The target was holo-[acyl-carrier-protein] synthase from an Actinomycetes bacterium.

Target sequence: MSQLPGVGIDLLEISRLEVALKRRPGLKLRLFDPGEIEFCERSRRPARQLATRFCAKEATIKALGLRSANMRDIVVCGGGMEPPRILLKGHAARVARDNGVSVSISLTHERGMAAAVAVTTRP

Starting binder sequence: QKFIPALISDMSDPAMKVMKRILKRAAKHEDNPEIKEVLRDIIAALDPPPPPEGKKKKKRRRRRRRRRSIFYLQDKNGTVYRVDIDLSLFDL

Folding the sequences together gives this model.
Amino acid sequence: MSQLPGVGIDLLEISRLEVALKRRPGLKLRLFDPGEIEFCERSRRPARQLATRFCAKEATIKALGLRSANMRDIVVCGGGMEPPRILLKGHAARVARDNGVSVSISLTHERGMAAAVAVTTRP
Amino acid sequence: QKFIPALISDMSDPAMKVMKRILKRAAKHEDNPEIKEVLRDIIAALDPPPPPEGKKKKKRRRRRRRRRSIFYLQDKNGTVYRVDIDLSLFDL
Repeated sequence: MSQLPGVGIDLLEISRLEVALKRRPGLKLRLFDPGEIEFCERSRRPARQLATRFCAKEATIKALGLRSANMRDIVVCGGGMEPPRILLKGHAARVARDNGVSVSISLTHERGMAAAVAVTTRP
Repeated sequence: QKFIPALISDMSDPAMKVMKRILKRAAKHEDNPEIKEVLRDIIAALDPPPPPEGKKKKKRRRRRRRRRSIFYLQDKNGTVYRVDIDLSLFDL
């Protein structure tokens, strides 16, 4: 059993996500909630927005100590006028609840790289 | 003990710069002082002190390929954090 609380950090070359999404029809909906897709595709830089959200999901999985998770169960909300935050569903939500933790995130990108940090916190 | 030293010496490339930047950003915006300190401890672990003198290093190991680090840090309240750092490689 993984130690909680935890910190997860993930980095990704944005182009790797772009290539994967082009190669695999339907992958975008497997990885992202429709609301996330709508938000990201309205932005001036959709690939960067999608990549940072992918990093946030991976970082959250690591912070919760999960071996795997449905990427649709980890949803990034906000990120426009509000700070980004995580909404958990399914197994990820149950793990967080059972351990009495919530997840906070921070996102960034710099020339071709996306990154995220996720931290579990106790109230 | 606030942290256990981690050997992340092979991560000296642009990825390291981005990782330090995201950690500094997270620490700057974190309101919880215990979490802020943990994030700062992670940054310090990524930037270890210079090696002891005596024998100069000819060259670091090549292959700055350290792609994943898992280590543990303890805050002042005794809470232990599992830190898991990775570069995502898509195999989708």

All structures here were predicted, and every effect on binding was a computed judgement of the modelled interface, not a measurement.

Trial 1 made two mutations in the binder, p.Leu23Met and p.Leu87Ala. Leu23, in helix 2, had rested against target Ile9, and Leu87, in strand 2, against target Leu11. The variant ranked lower than the starting design, which remained the baseline. Met23 kept Ile9 and reached target Val117, but Ala87 only grazed target Asp10 and Leu11. Lost hydrophobic cover over Leu11 may have outweighed the methionine's gain.

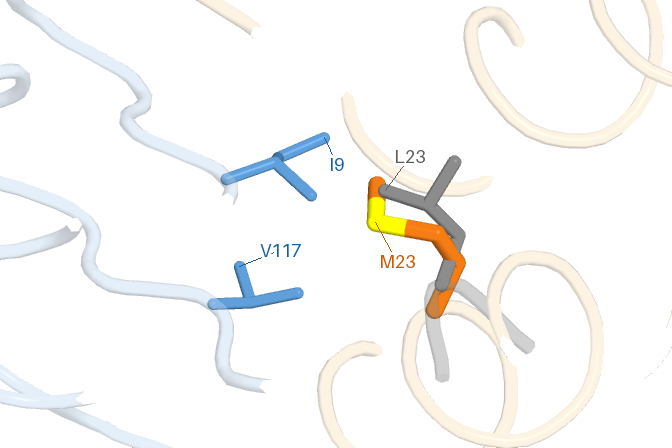
Binder p.Leu23Met beside target Ile9 and Val117, with the old side chain gray, the new one orange and target residues blue. In every panel, a dashed line is a polar contact in that particular model; the text follows the consensus of the predictions, so the two can differ.

Trial 2 combined p.Val18Ala with p.Glu30Ser. Val18, in helix 2, had lain against target Leu11 and Met113, while Glu30, in a loop, just brushed target Ser104. Predicted affinity decreased sharply. The binder could no longer be placed reliably, leaving no new contacts to read. Shrinking the valine seemed the likelier cause, since it had made the more substantial contacts.

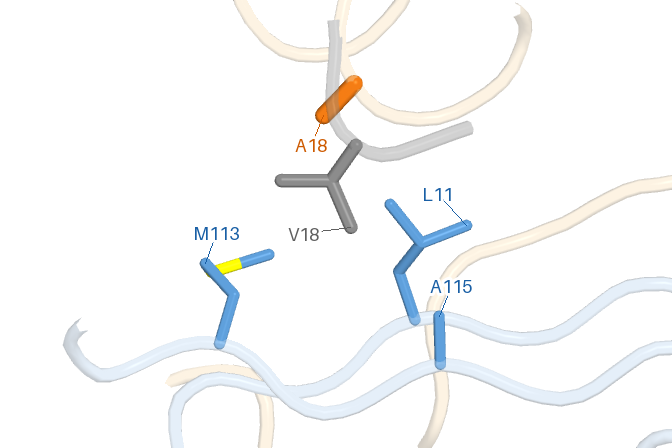
Binder p.Val18Ala, laid onto the earlier pose, with target Leu11, Met113 and Ala115.

Trial 3 changed strand 2 with p.Val80Glu, p.Tyr81Glu and p.Asp86Arg. Val80 had skimmed target Leu4 and Pro5, and Tyr81 had leaned on Pro5. Asp86 had formed backbone hydrogen bonds with target Ile9 and Leu11 and touched Lys62. The design ranked far worse, and its pose was uncertain. Glutamates probably suited the nonpolar Leu4 and Pro5 poorly, and arginine may have been repelled by Lys62.

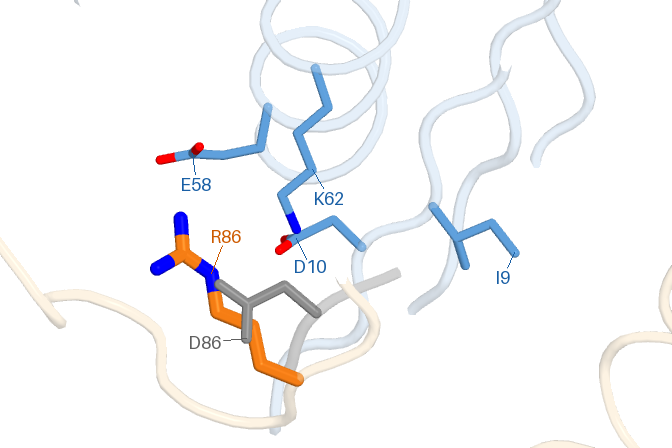
Binder p.Asp86Arg with target Ile9, Asp10, Glu58 and Lys62.

Trial 4 introduced p.Arg21His and p.Leu87Val. Arg21, in helix 2, had formed a salt bridge with target Glu110, and Leu87 had covered target Leu11. The pair was expected to enhance affinity and became the baseline. His21 hydrogen-bonded to Glu110, Val87 retained Leu11, and binder Arg25 gained a hydrogen bond to the backbone of target Leu107. Valine favors strands and, unlike the earlier alanine, preserved the packing, although either mutation could have supplied the gain.

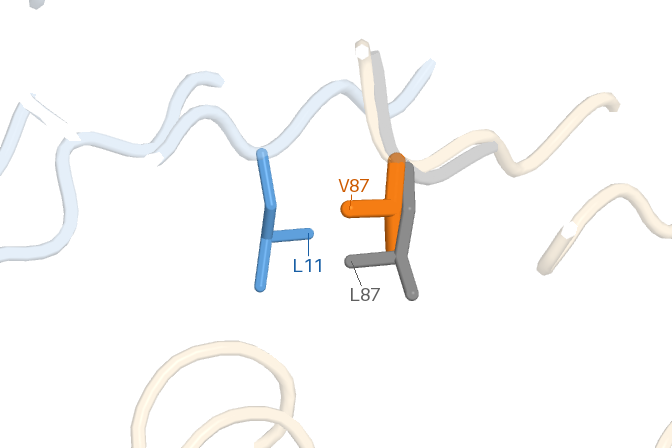
Binder p.Leu87Val with target Leu11.

Trial 5 brought together p.Ile22Ser, p.Tyr72Phe and p.Arg82Phe. Ile22, in helix 2, had nestled against target Ser106 to Thr108 and Ala115 to Val117. Tyr72, in strand 1, had grazed target Leu4. Arg82, in strand 2, had touched Leu4, paired its backbone with target Pro5 and Val7, and hydrogen-bonded to the backbone of Lys62. The variant ranked far lower, with no dependable pose. Serine was probably too small and polar for that patch, and phenylalanine could not replace arginine's side-chain hydrogen bond.

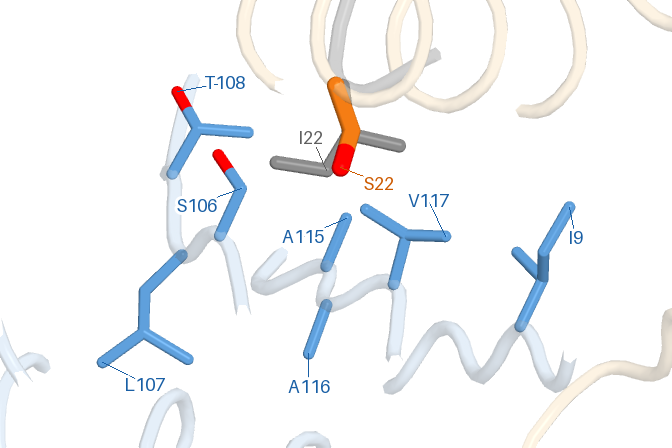
Binder p.Ile22Ser with target Ile9, Ser106 to Thr108 and Ala115 to Val117.

Trial 6 tested p.Val80Leu and p.Ser88Trp. Val80 had lightly touched target Leu4 and Pro5. Ser88, just past strand 2, had hydrogen-bonded to target Asp10 and the Leu11 backbone and contacted Leu12. Predicted affinity fell steeply. Leu80 settled against Leu4, and Trp88 reached target Arg16 but lacked the bond to Asp10. Binder Ile22 and Ala26 also lost target Val117, suggesting that the added bulk had shifted the binder.

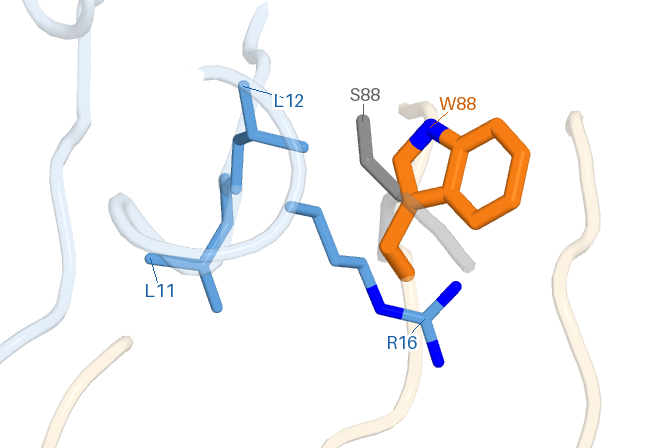
Binder p.Ser88Trp with target Leu11, Leu12 and Arg16, the old binder laid onto the new pose.

Trial 7 paired p.Asp86Gly with p.Leu89Asp. Asp86 had touched target Lys62 but also sat near the like-charged target Asp10. Leu89, in the following loop, had made a backbone hydrogen bond to target Arg16. This design ranked higher, and both mutations were carried forward. Gly86 kept the backbone bonds to target Ile9 and Leu11, while Asp89 formed a salt bridge with Arg16. In effect, a negative charge had moved from an acidic neighbor to a basic one, a plausible source of the gain.

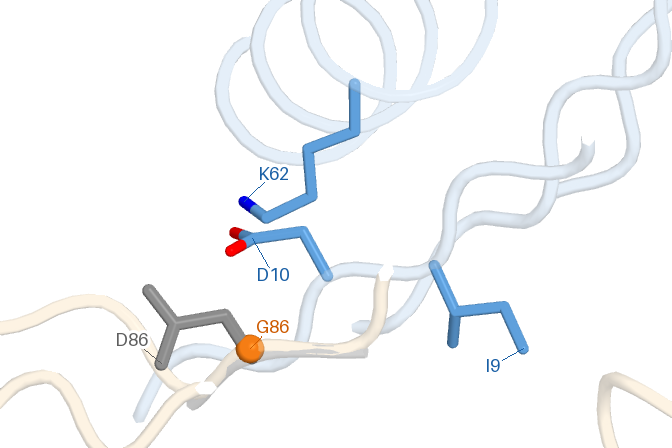
Binder p.Asp86Gly with target Ile9, Asp10 and Lys62.

Trial 8 made p.Ile22Val, p.Ile35Pro and p.Asp89Glu. Ile22 had occupied the patch around target Thr108 and Val117, Ile35 in helix 3 had contacted target Val119, and Asp89 had bridged to target Arg16. Predicted affinity increased, making this the baseline. Val22 kept all of isoleucine's partners, Pro35 only skimmed target Val119 and Thr121, and Glu89 held Arg16 through a backbone bond instead. Binder Val18 gained target Thr108 and His109, and binder Lys17 gained target Glu110. The smaller valine may have let helix 2 seat more snugly, but no mutation was tested alone.

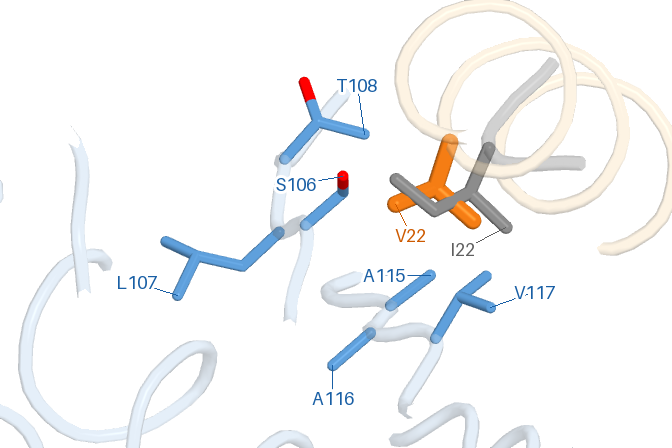
Binder p.Ile22Val with target Ser106 to Thr108 and Ala115 to Val117.

Trial 9 altered helix 2 with p.Arg25Gln, p.Ala26Met and p.His29Lys. Arg25 had contacted target Ser106 and bonded to the Leu107 backbone, Ala26 had sat against target Val117, and His29 had no stable partner. The design ranked much worse. Gln25 and Lys29 merely brushed target Glu110 and Thr108, respectively, while Met26 spread across the patch that binder Val22 had occupied. The larger side chain may have pushed the helix out of register.

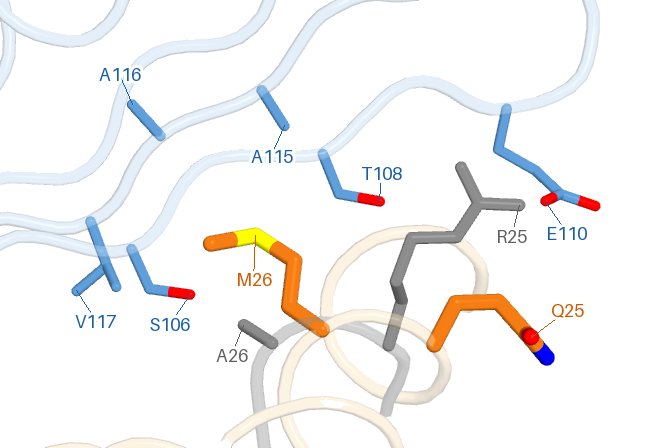
Binder p.Ala26Met and p.Arg25Gln with target Ser106, Thr108, Glu110 and Ala115 to Val117, the old binder laid onto the new pose.

Trial 10 combined p.Ala15Ser and p.Pro35Leu. Ala15, in helix 2, had lain at the edge of target Leu11 and Met113, and Pro35 at the edge of target Val119 and Thr121. The pair was expected to reduce affinity. Ser15 kept the same faint contacts, and Leu35 engaged Val119 while binder Leu39 lost it. With one leucine simply replacing another there, a hydroxyl beside nonpolar residues was a possible cause.

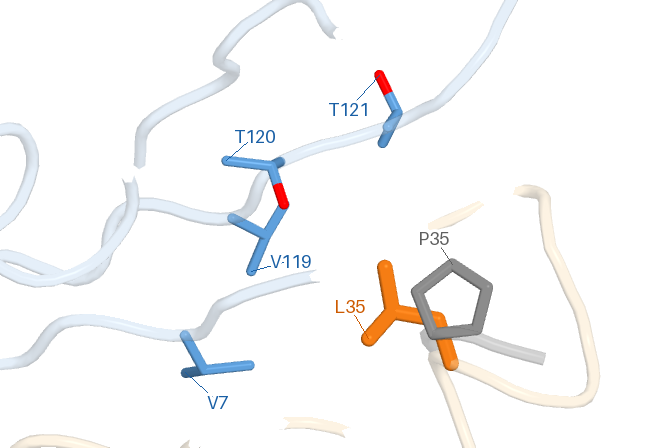
Binder p.Pro35Leu with target Val7, Val119, Thr120 and Thr121.

Trial 11 exchanged acids through p.Asp84Glu and p.Glu89Asp. Asp84, in strand 2, had paired its backbone with target Val7 and Ile9 and touched Lys62. Glu89 had made a backbone bond to target Arg16. The variant ranked about the same, so the baseline stood. Glu84 reproduced the old contacts, and Asp89 restored the salt bridge to Arg16. Both positions apparently accepted either acid.

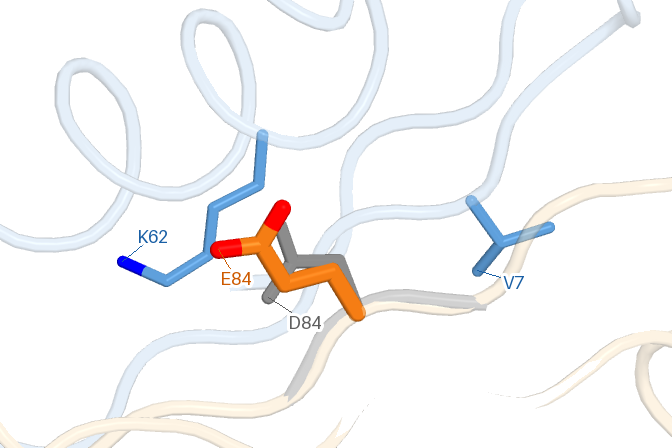
Binder p.Asp84Glu with target Val7 and Lys62.

Trial 12 again used p.Asp84Glu, at the position beside target Lys62, now with p.Asp91Lys. Asp91, near the binder's C-terminus, had formed a salt bridge with target Arg16. Predicted affinity was essentially unchanged. Glu84 behaved as before, and Lys91 found no lasting partner. Even charge reversal was tolerated, suggesting that this salt bridge contributed little.

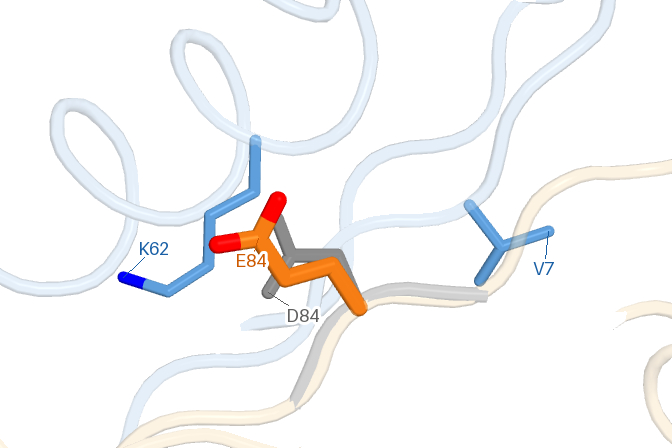
Binder p.Asp84Glu, from trial 12, with target Val7 and Lys62.

Trial 13 made p.His21Lys, p.Arg25Gln and p.Glu89Asp. His21 had touched target Thr108 and hydrogen-bonded to Glu110, while Arg25 and Glu89 had bonded to target Leu107 and Arg16, respectively. The design ranked level with the baseline and was not kept. Lys21 formed a salt bridge with Glu110 and bonded to the target His109 backbone, Gln25 kept the Leu107 bond, and Asp89 bridged to Arg16. Extra salt bridges thus brought no net benefit. The tolerance of Gln25 also pointed toward Met26 or Lys29 as the problem in trial 9.

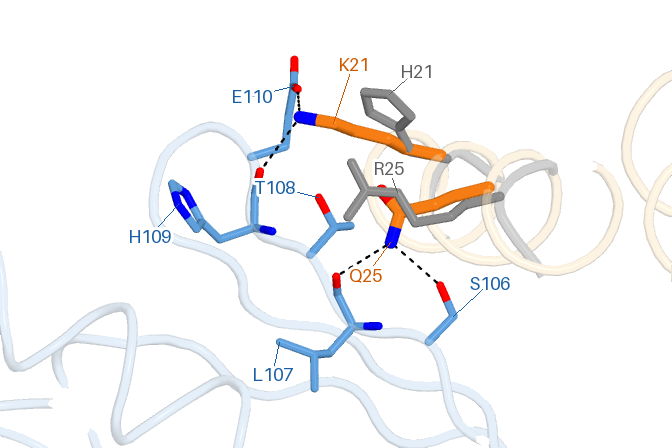
Binder p.His21Lys and p.Arg25Gln with target Ser106 to Glu110.

Trial 14 revisited p.Pro35Leu, alongside p.Lys56Asn. Pro35 had grazed target Val119 and Thr121, and Lys56, in a loop, had made no consistent contact. Predicted affinity held steady. Leu35 again took over Val119 from binder Leu39, and Asn56 stayed unengaged. The leucine therefore looked neutral, which strengthened the suspicion of Ser15 in trial 10.

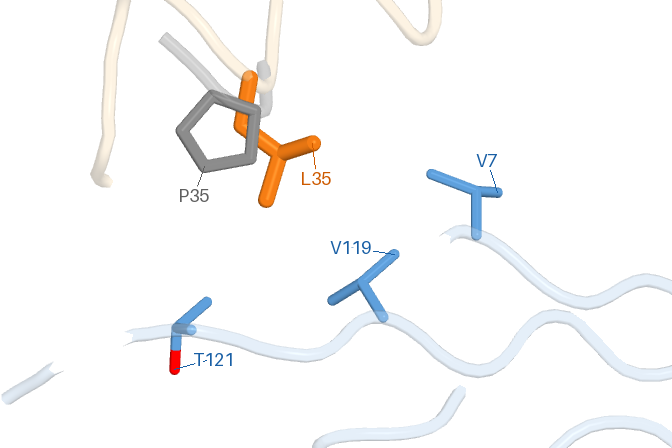
Binder p.Pro35Leu with target Val7, Val119 and Thr121.

Trial 15 introduced p.Arg82Pro and p.Phe90Asp. Arg82 had bonded to the backbone of target Pro5, Val7 and Lys62. Phe90, in the C-terminal loop, had lodged among target Leu12, Leu17, Ala20, Leu31 and Phe54. The mutations were expected to reduce affinity greatly. Neither new residue held on to the target. Proline lacks the backbone NH used in strand pairing, and aspartate suits a hydrophobic pocket poorly, so either could have been responsible.

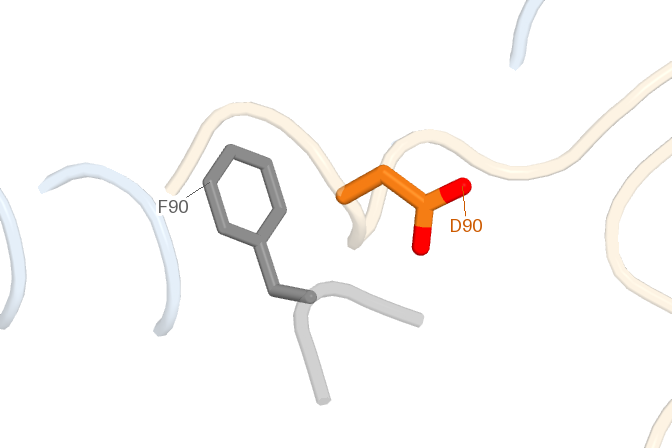
Binder p.Phe90Asp, the old binder laid onto the new pose, with no target residue near enough to be drawn.

Trial 16 tested p.Met11Phe and p.Val80Met. Met11, in a loop, had rested on target Leu11, and Val80 on target Leu4. The ranking hardly moved, and the baseline stayed. Phe11 kept Leu11, Met80 only brushed target Pro5, and binder Leu23 and Ala26 lost target Val117. Both positions seemed to tolerate other nonpolar residues, though the contacts did not explain why those losses cost so little.

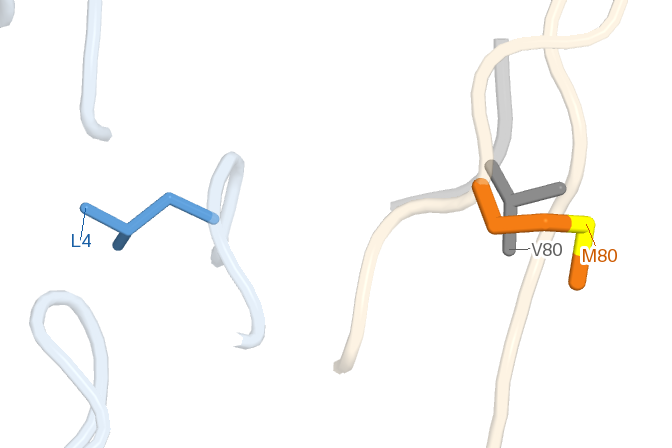
Binder p.Val80Met with target Leu4.

Trial 17 combined p.Glu30Trp and p.Arg82Tyr. Glu30 had lightly touched target Ser104 and Thr121, and Arg82 had joined the strand pairing and bonded to the target Lys62 backbone. The variant ranked far lower. Trp30 spread over target Ser104 to Ser106, Val117 and Val119, while binder Lys17, Arg25 and Ala26 lost contacts. Tyr82 kept the pairing but not the Lys62 bond. Tryptophan may have dislodged helix 2, and the missing bond may have added to the cost.

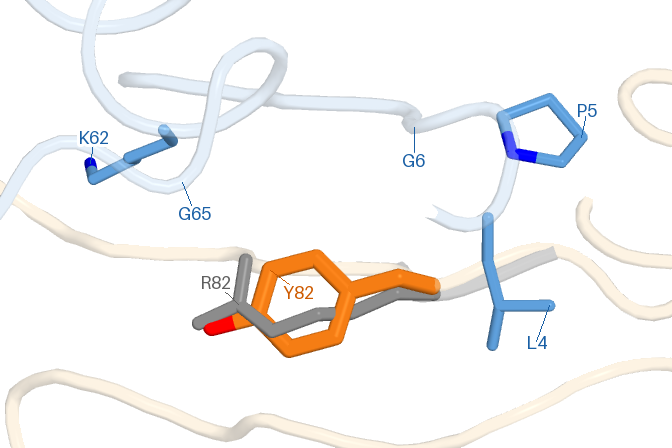
Binder p.Arg82Tyr with target Leu4, Pro5, Gly6, Lys62 and Gly65.

The best design overall came from trial 8 and carried p.Arg21His, p.Ile22Val, p.Ile35Pro, p.Asp86Gly, p.Leu87Val and p.Leu89Glu. It ranked far higher than the start, with a confidently predicted interface.

Final binder sequence: QKFIPALISDMSDPAMKVMKHVLKRAAKHEDNPEPKEVLRDIIAALDPPPPPEGKKKKKRRRRRRRRRSIFYLQDKNGTVYRVDIGVSEFDL

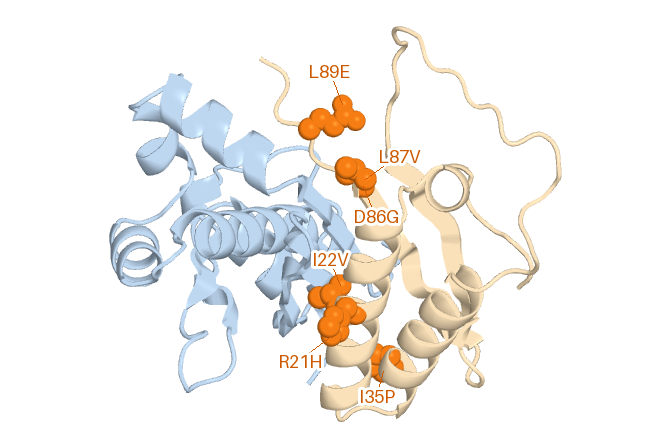
The final complex, with the target pale blue, the binder pale orange and side chains that differ from the start as orange spheres.

Although mutations always came in groups, the predictions favored a consistent arrangement. Binder residues 82 to 88 paired through their backbone with target Pro5 to Leu11. The preferred side chains there were arginine at 82 for the target Lys62 backbone, either acid at 84, glycine at 86, valine at 87 against target Leu11, and serine at 88 for target Asp10. Just beyond, an acid at 89 suited target Arg16, and Phe90 filled the hydrophobic pocket around target Leu17 and Phe54.

On binder helix 2, the predictions favored compact nonpolar residues at 18, 22 and 26, facing target Met113 to Val117, with hydrogen-bond donors at 21 and 25 for target Glu110 and the Leu107 backbone. They disfavored designs with alanine at 18 or 87, polar residues at 22 or 90, acids at 80 and 81, a replacement for Arg82, or bulky side chains at 26, 30 or 88, even where that bulk added contacts.